# A nanobody against a DUF86 protein, swap by swap

The target is a DUF86 domain-containing protein from a Gammaproteobacteria bacterium, and the binder is a nanobody. Every structure and every binding outcome here is computed from models; none has been tested at the bench. Residue numbers run sequentially along each chain shown.

Target sequence: MLDMLNASREAIKFVNGLTYEEFCENRMSQFAVWKSLEIVGEAASRVNIQTKETNAHIPWADIVGMRKHLVHEYFRINLLRVWETVKRDIPILVSQLETLVPPDDE

Starting design: QVQLQESGGGLVQAGGSLRLSCTTSGLTLSEYTLSWFRQAPGEEREFVGAIYWGSDSPDYADSVKGRFTISRDNAKNTFYLQMNSLKTEDTAVYYCAAVGAFLRSLRDDPDYWGQGTQVTVSS

How does the starting design sit? It uses its second and third binding loops, CDR2 and CDR3. In CDR3, binder F102 nestles among target P59, I63, M66, T85, D89 and L93, while L103 rests on M66, L70 and V82. Both also make hydrogen bonds through their own backbones, F102 to D89 and L103 to T85. In CDR2, W53 lies against P59, I92 and L93 and hydrogen-bonds to D89, with Y52 and S55 alongside on I92. Charge matters too: binder D109 forms a salt bridge with target R81.

## A101->F with F102->L

Problem: Good or bad for binding: A101->F together with F102->L, neighbors in CDR3?

Solution: Bad, and by a large predicted margin, so the starting design remains the best design so far. Originally A101 offers a backbone hydrogen bond to target D62, and F102 fills the pocket around M66 and L93. The mutant's complex can't be modeled with confidence, so its new contacts are unknown. Perhaps leucine, lacking an aromatic ring, fills F102's place poorly, but the two swaps can't be separated.

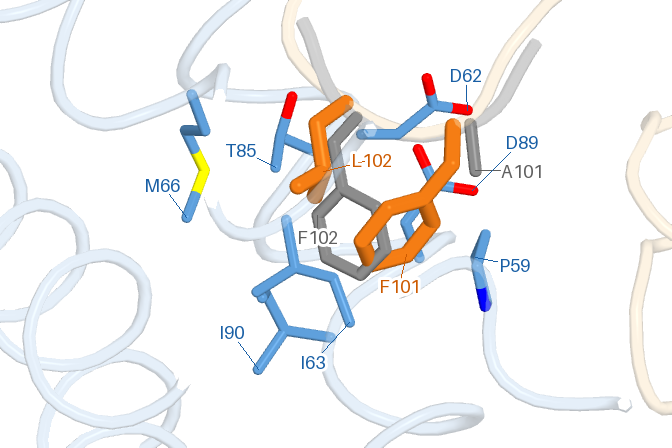
Close-up of A101->F and F102->L, with old side chains gray, new ones orange and target residues, including P59, M66 and D89, blue. Throughout, dashed lines are the polar contacts of just the one model drawn; the text counts only contacts that most of the models share.

## Y52->F with L103->Q

Problem: Tell me plainly whether Y52->F in CDR2 plus L103->Q in CDR3 helps or harms the binder's binding.

Solution: Harms, with a large predicted loss; the best design so far is unchanged. Y52 starts out against target R88 and I92, and L103 against M66, L70 and V82. No reliable placement emerges for the mutant. A likely factor is glutamine's polar side chain, ill suited to the greasy surface that L103 covers, though Y52->F may contribute.

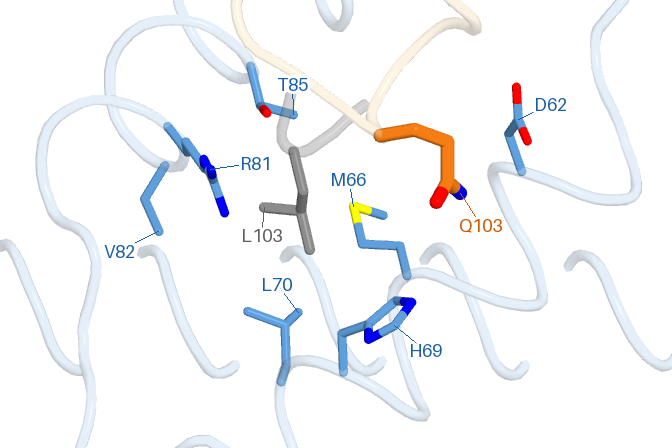
Close-up of L103->Q, laid onto the earlier design's pose, with target M66, L70, V82 and T85 among the residues drawn.

## L106->P

Problem: If L106->P in CDR3 were adopted, would it be worth keeping for binding purposes?

Solution: Yes, binding is predicted to improve with it, and this mutant becomes the best design so far. L106 touches target R88, while P106 has no steady contact of its own. The gains appear elsewhere: binder D59 forms a salt bridge with R88, D108 forms one with R81, and S105 settles on R81. Pairing opposite charges probably repays the loss of leucine's contact with a charged arginine.

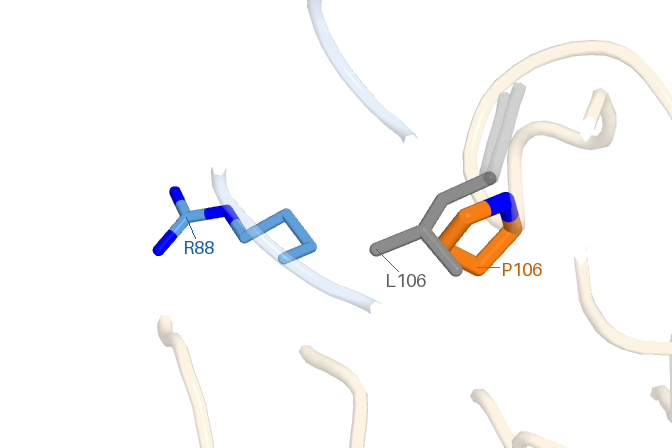
Close-up of L106->P beside target R88.

## L103->F

Problem: In which direction does L103->F push binding?

Solution: Sharply downward, by prediction, so the L106->P design stays the best design so far. F103 actually touches more of the target than L103 does, reaching L37, L70, R81 and T85 as well as M66 and V82, and it keeps the backbone hydrogen bond to T85. But D59 loses its salt bridge with R88, and S105 leaves R81. The larger aromatic ring may be accommodated only at its neighbors' expense.

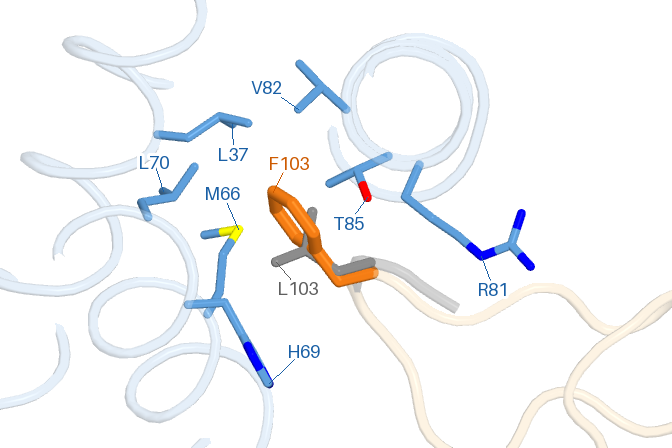
Close-up of L103->F, with target L37, M66, L70, R81 and V82 among the residues drawn.

## W53->L with S55->Y

Problem: Good or bad for binding: W53->L and S55->Y, both in CDR2?

Solution: Bad, with a large predicted drop; the best design so far stands. W53 covers target P59, I92 and L93 and hydrogen-bonds to D89, while S55 sits on I92. The mutant yields no trustworthy pose. Leucine is smaller and can't form tryptophan's side-chain hydrogen bond, a plausible reason for the loss, but S55->Y could share the blame.

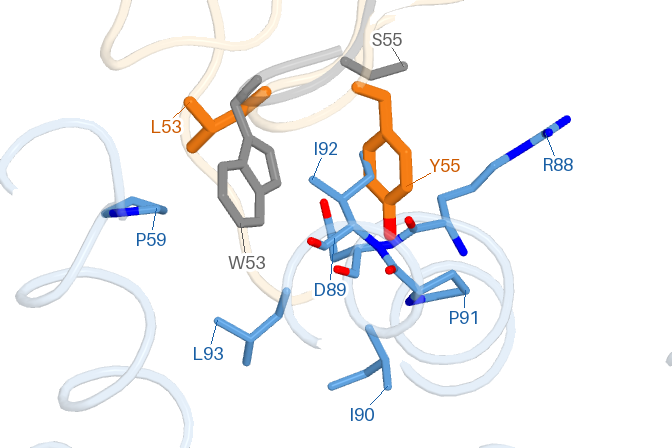
Close-up of W53->L and S55->Y, laid onto the earlier design's pose, with target P59, D89, I92 and L93 among the residues drawn.

## W53->G

Problem: Tell me plainly whether W53->G, a single swap in CDR2, helps or harms the binder's binding.

Solution: Harms, and the predicted loss is large, leaving the best design so far in place. This mutant tests the position alone. Glycine has no side chain to cover P59, I92 and L93 or to hydrogen-bond to D89, which probably explains the result. The model is again unsure where the altered binder sits.

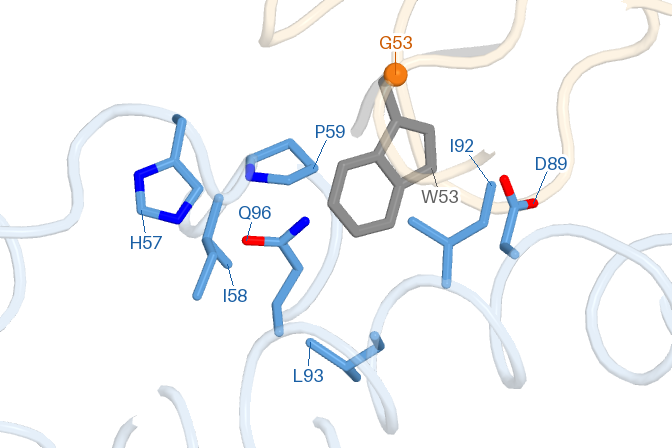
Close-up of W53->G, laid onto the earlier design's pose, with target P59, D89, I92, L93 and Q96 among the residues drawn.

## Y52->N with F102->Y

Problem: If Y52->N in CDR2 and F102->Y in CDR3 were adopted, would they be worth keeping for binding purposes?

Solution: No, binding is predicted to decline greatly with them, and the best design so far holds. Y52 touches target R88 and I92; F102 sits among P59, I63, M66, T85, D89 and L93. The mutant's arrangement is too uncertain to interpret. Tyrosine's added hydroxyl may be unwelcome in so greasy a setting, yet losing Y52's aromatic ring could matter as well.

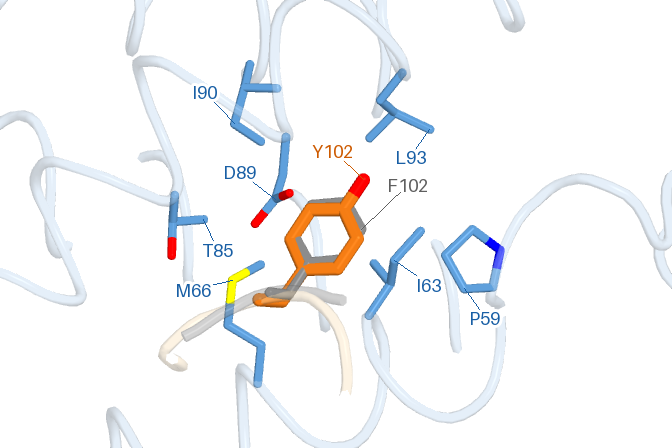
Close-up of F102->Y, with target P59, I63, M66, D89 and L93 among the residues drawn.

## A101->Q with S105->W

Problem: In which direction does the pair A101->Q and S105->W, both in CDR3, push binding?

Solution: Steeply downward, according to the prediction; the best design so far doesn't change. Q101 keeps the contact with target P59, adds D89 and gains a side-chain hydrogen bond to D62. W105 moves from R81 to E84. Meanwhile Y52 loses I92, F102 loses T85, and G54 loses its backbone hydrogen bond to Q96. Two larger side chains may disturb the surrounding fit, though neither can be singled out.

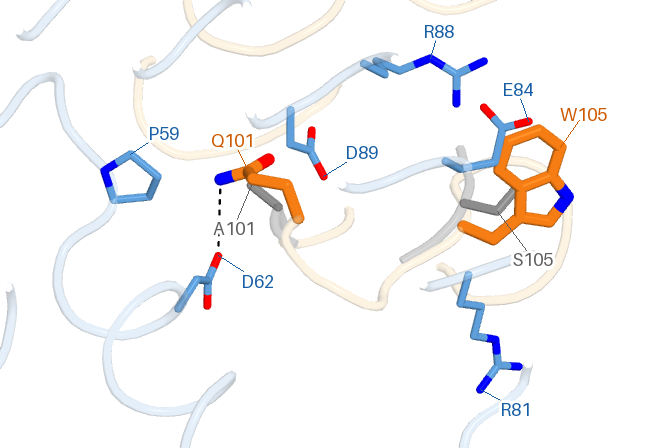
Close-up of A101->Q and S105->W, with target P59, D62, R81, E84 and D89 among the residues drawn.

## E31->L with G100->R

Problem: Good or bad for binding: E31->L in CDR1 and G100->R in CDR3?

Solution: Good, by prediction, and this mutant becomes the best design so far. E31 touches only target P59, whereas L31 covers both H57 and P59. G100 has little more than a glancing contact with D62; R100 forms a salt bridge with it. The price is A101's backbone hydrogen bond to D62 and the contacts of S105 and D109 with R81. Arginine's positive charge suits the acidic D62, but the benefit can't be divided between the swaps.

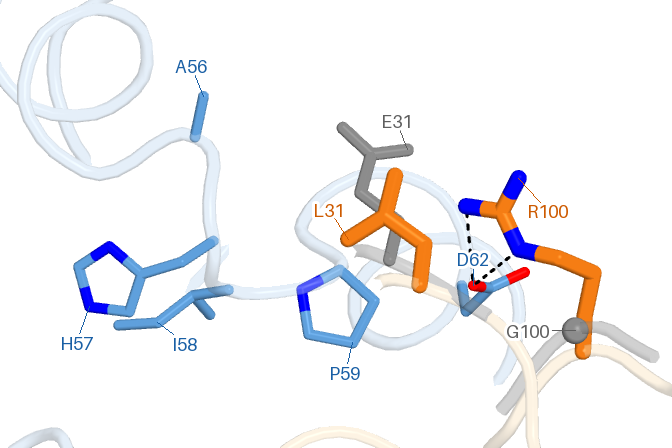
Close-up of E31->L and G100->R, with target H57, P59 and D62 among the residues drawn.

## A101->V

Problem: Tell me plainly whether A101->V in CDR3 helps or harms the binder's binding.

Solution: Harms, with a large predicted penalty, so the best design so far is kept. A101 only grazes target D62 and D89, while V101 rests on P59 and D89. S30 and Y52 also gain hydrogen bonds, to the backbone of H57 and to R88. Against that, W53 loses both P59 and its hydrogen bond to D89, and Y52 leaves I92. Valine's extra bulk may displace the more valuable tryptophan.

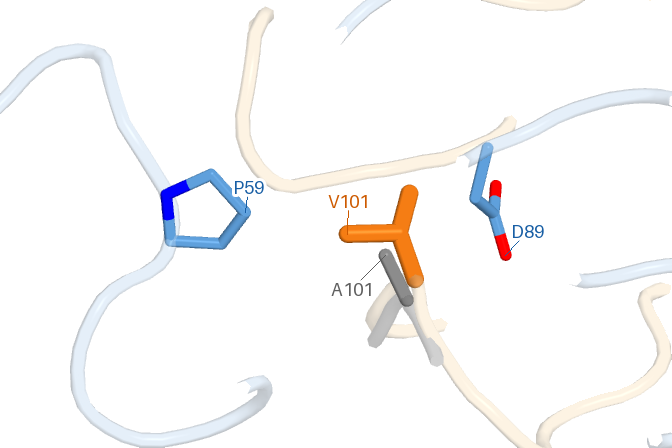
Close-up of A101->V beside target P59 and D89.

## L31->S with Y52->N

Problem: If L31->S in CDR1 and Y52->N in CDR2 were adopted, would they be worth keeping for binding purposes?

Solution: No, binding is expected to decline with them, and the best design so far remains. S31 keeps target P59 but gives up H57. N52 hydrogen-bonds to R88 and still touches I92, but loses Y52's hydrogen bond to E84. Farther off, R100's salt bridge with D62 and D108's with R81 both vanish. Smaller, more polar side chains probably cover this surface less well; which swap costs more is unclear.

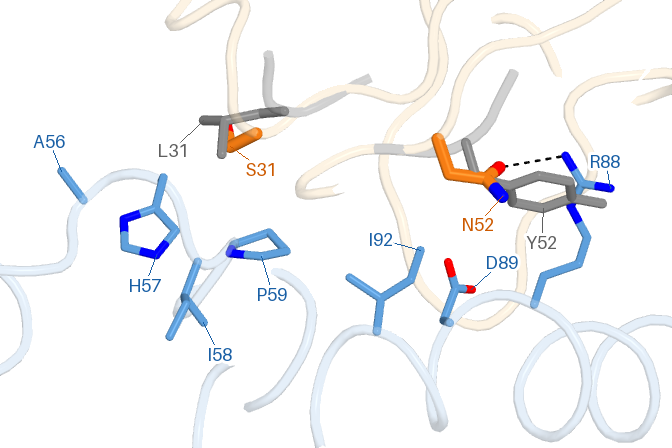
Close-up of L31->S and Y52->N, with target H57, P59, R88 and I92 among the residues drawn.

## F102->W

Problem: In which direction does F102->W in CDR3 push binding?

Solution: Far downward, in the model's estimate; the best design so far is untouched. W102 keeps most of F102's surroundings and its backbone hydrogen bond to target D89, trading P59 for I90. D109 even gains a salt bridge with R81, though Y52 loses I92. These contacts don't fully explain so large a loss; tryptophan's greater size may strain the fit.

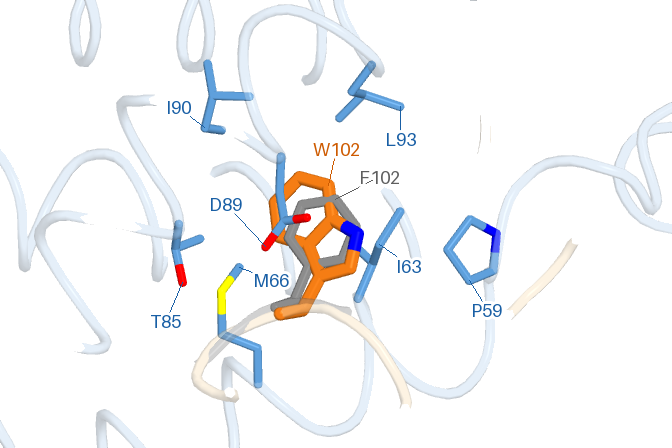
Close-up of F102->W, with target P59, I63, M66, D89, I90 and L93 among the residues drawn.

## F102->H

Problem: Good or bad for binding: F102->H in CDR3?

Solution: Bad, and the predicted fall is large, so the best design so far carries on. F102 lies among target P59, D62, I63, M66, T85, D89 and L93. With histidine there, the model finds no dependable pose. Histidine is aromatic but more polar than phenylalanine, probably a poor match for the greasy part of this pocket.

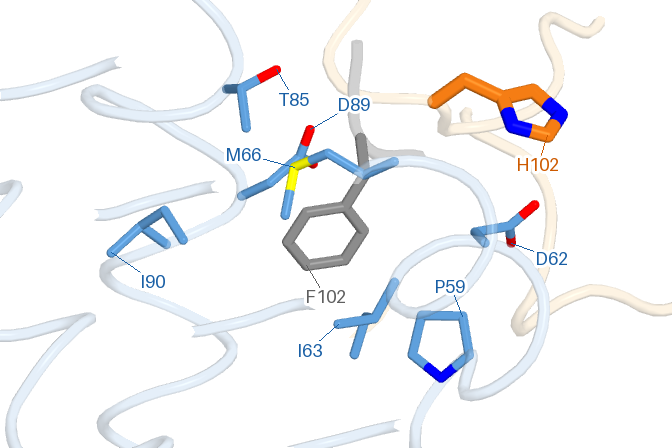
Close-up of F102->H, laid onto the earlier design's pose, with target P59, I63, M66, D89 and L93 among the residues drawn.

## L31->H with A101->K

Problem: Tell me plainly whether L31->H in CDR1 plus A101->K in CDR3 helps or harms the binder's binding.

Solution: Harms, the prediction says, and the best design so far stays put. H31 keeps target P59 and hydrogen-bonds to the backbone of A56, but loses H57. K101 rests on D89, and D109 gains a salt bridge with R81. Yet W53 loses P59 and its hydrogen bond to D89, as it does with A101->V, and Y52 leaves I92. Those losses probably outweigh the new polar contacts.

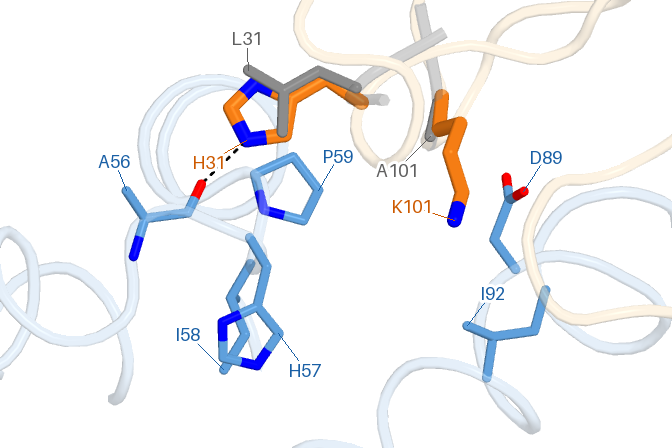
Close-up of L31->H and A101->K, with target A56, H57, P59 and D89 among the residues drawn.

## L103->I

Problem: If L103->I in CDR3 were adopted, would it be worth keeping for binding purposes?

Solution: No, binding is predicted to decline with it, and the best design so far is retained. I103 keeps target M66, V82 and the backbone hydrogen bond to T85, but exchanges L70 for I77 and R81. D109 also gains a salt bridge with R81. Isoleucine is as greasy as leucine, so its different, branched shape is the likelier culprit.

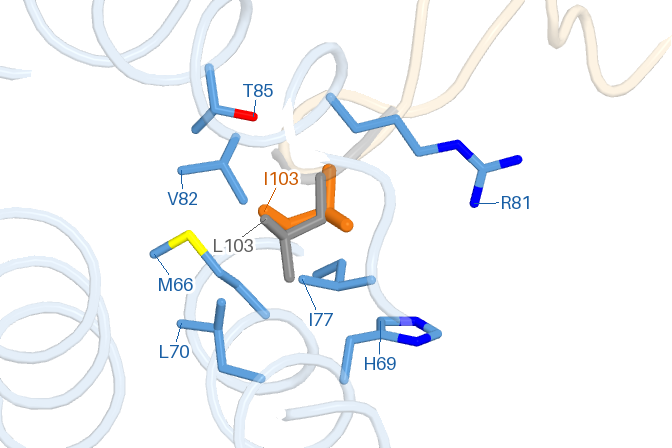
Close-up of L103->I, with target M66, L70, I77, R81, V82 and T85 among the residues drawn.

## A101->P with S105->T

Problem: In which direction does the pair A101->P and S105->T, both in CDR3, push binding?

Solution: Upward, by prediction, making this mutant the best design so far. P101 settles on target P59, where A101 only grazes D62 and D89. T105 touches R81 as well as the E84 that S105 already reaches. R81's salt bridge passes from D108 to D109. The added nonpolar surface of both side chains may help, but their shares can't be separated.

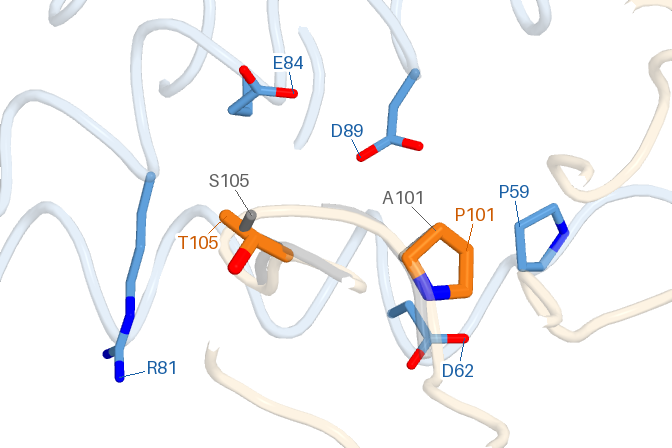
Close-up of A101->P and S105->T, with target P59, D62, R81, E84 and D89 drawn.

## The overall best design

The last mutant is the overall best, predicted to bind far better than the starting design. It carries E31->L, G100->R, A101->P, S105->T and L106->P.

Final design: QVQLQESGGGLVQAGGSLRLSCTTSGLTLSLYTLSWFRQAPGEEREFVGAIYWGSDSPDYADSVKGRFTISRDNAKNTFYLQMNSLKTEDTAVYYCAAVRPFLRTPRDDPDYWGQGTQVTVSS

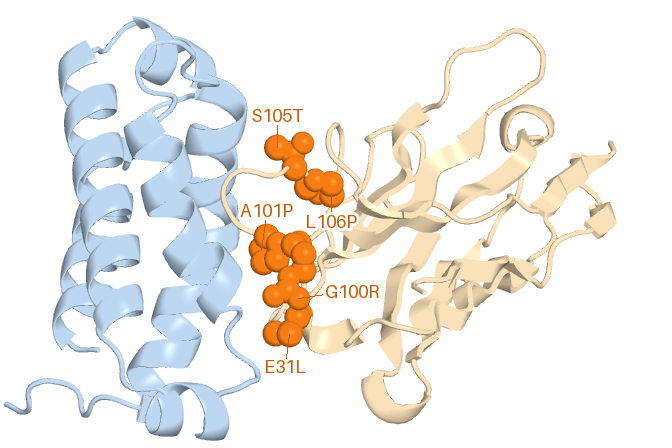
The whole final complex, target pale blue and binder pale orange, with side chains that differ from the start as orange spheres.

## What does this target want from a binder?

The predictions favor a greasy core with charges around it. At 102, keep phenylalanine: tryptophan and histidine each fare far worse alone, and leucine and tyrosine fail in company. At 103, keep leucine, since glutamine, phenylalanine and isoleucine all lose ground, the first alongside another swap. At 53, tryptophan spans P59, I92 and L93 and reaches D89; glycine alone is very costly there.

Around that core, match charge with charge. Arginine at 100 suits target D62, and binder aspartates suit R81 and R88. Leucine at 31 suits H57 and P59, although its benefit is predicted only together with R100. Proline at 106 is favored on its own, despite making no steady contact itself.

Position 101 calls for care. Valine alone is harmful, while proline is favored only in company with threonine at 105. Y52 looks useful against R88 and I92, but it is never changed alone, so its worth remains unsettled. Above all, avoid judging a swap by its own new contacts: several mutants gain some and are still predicted to bind worse, often as neighboring contacts disappear.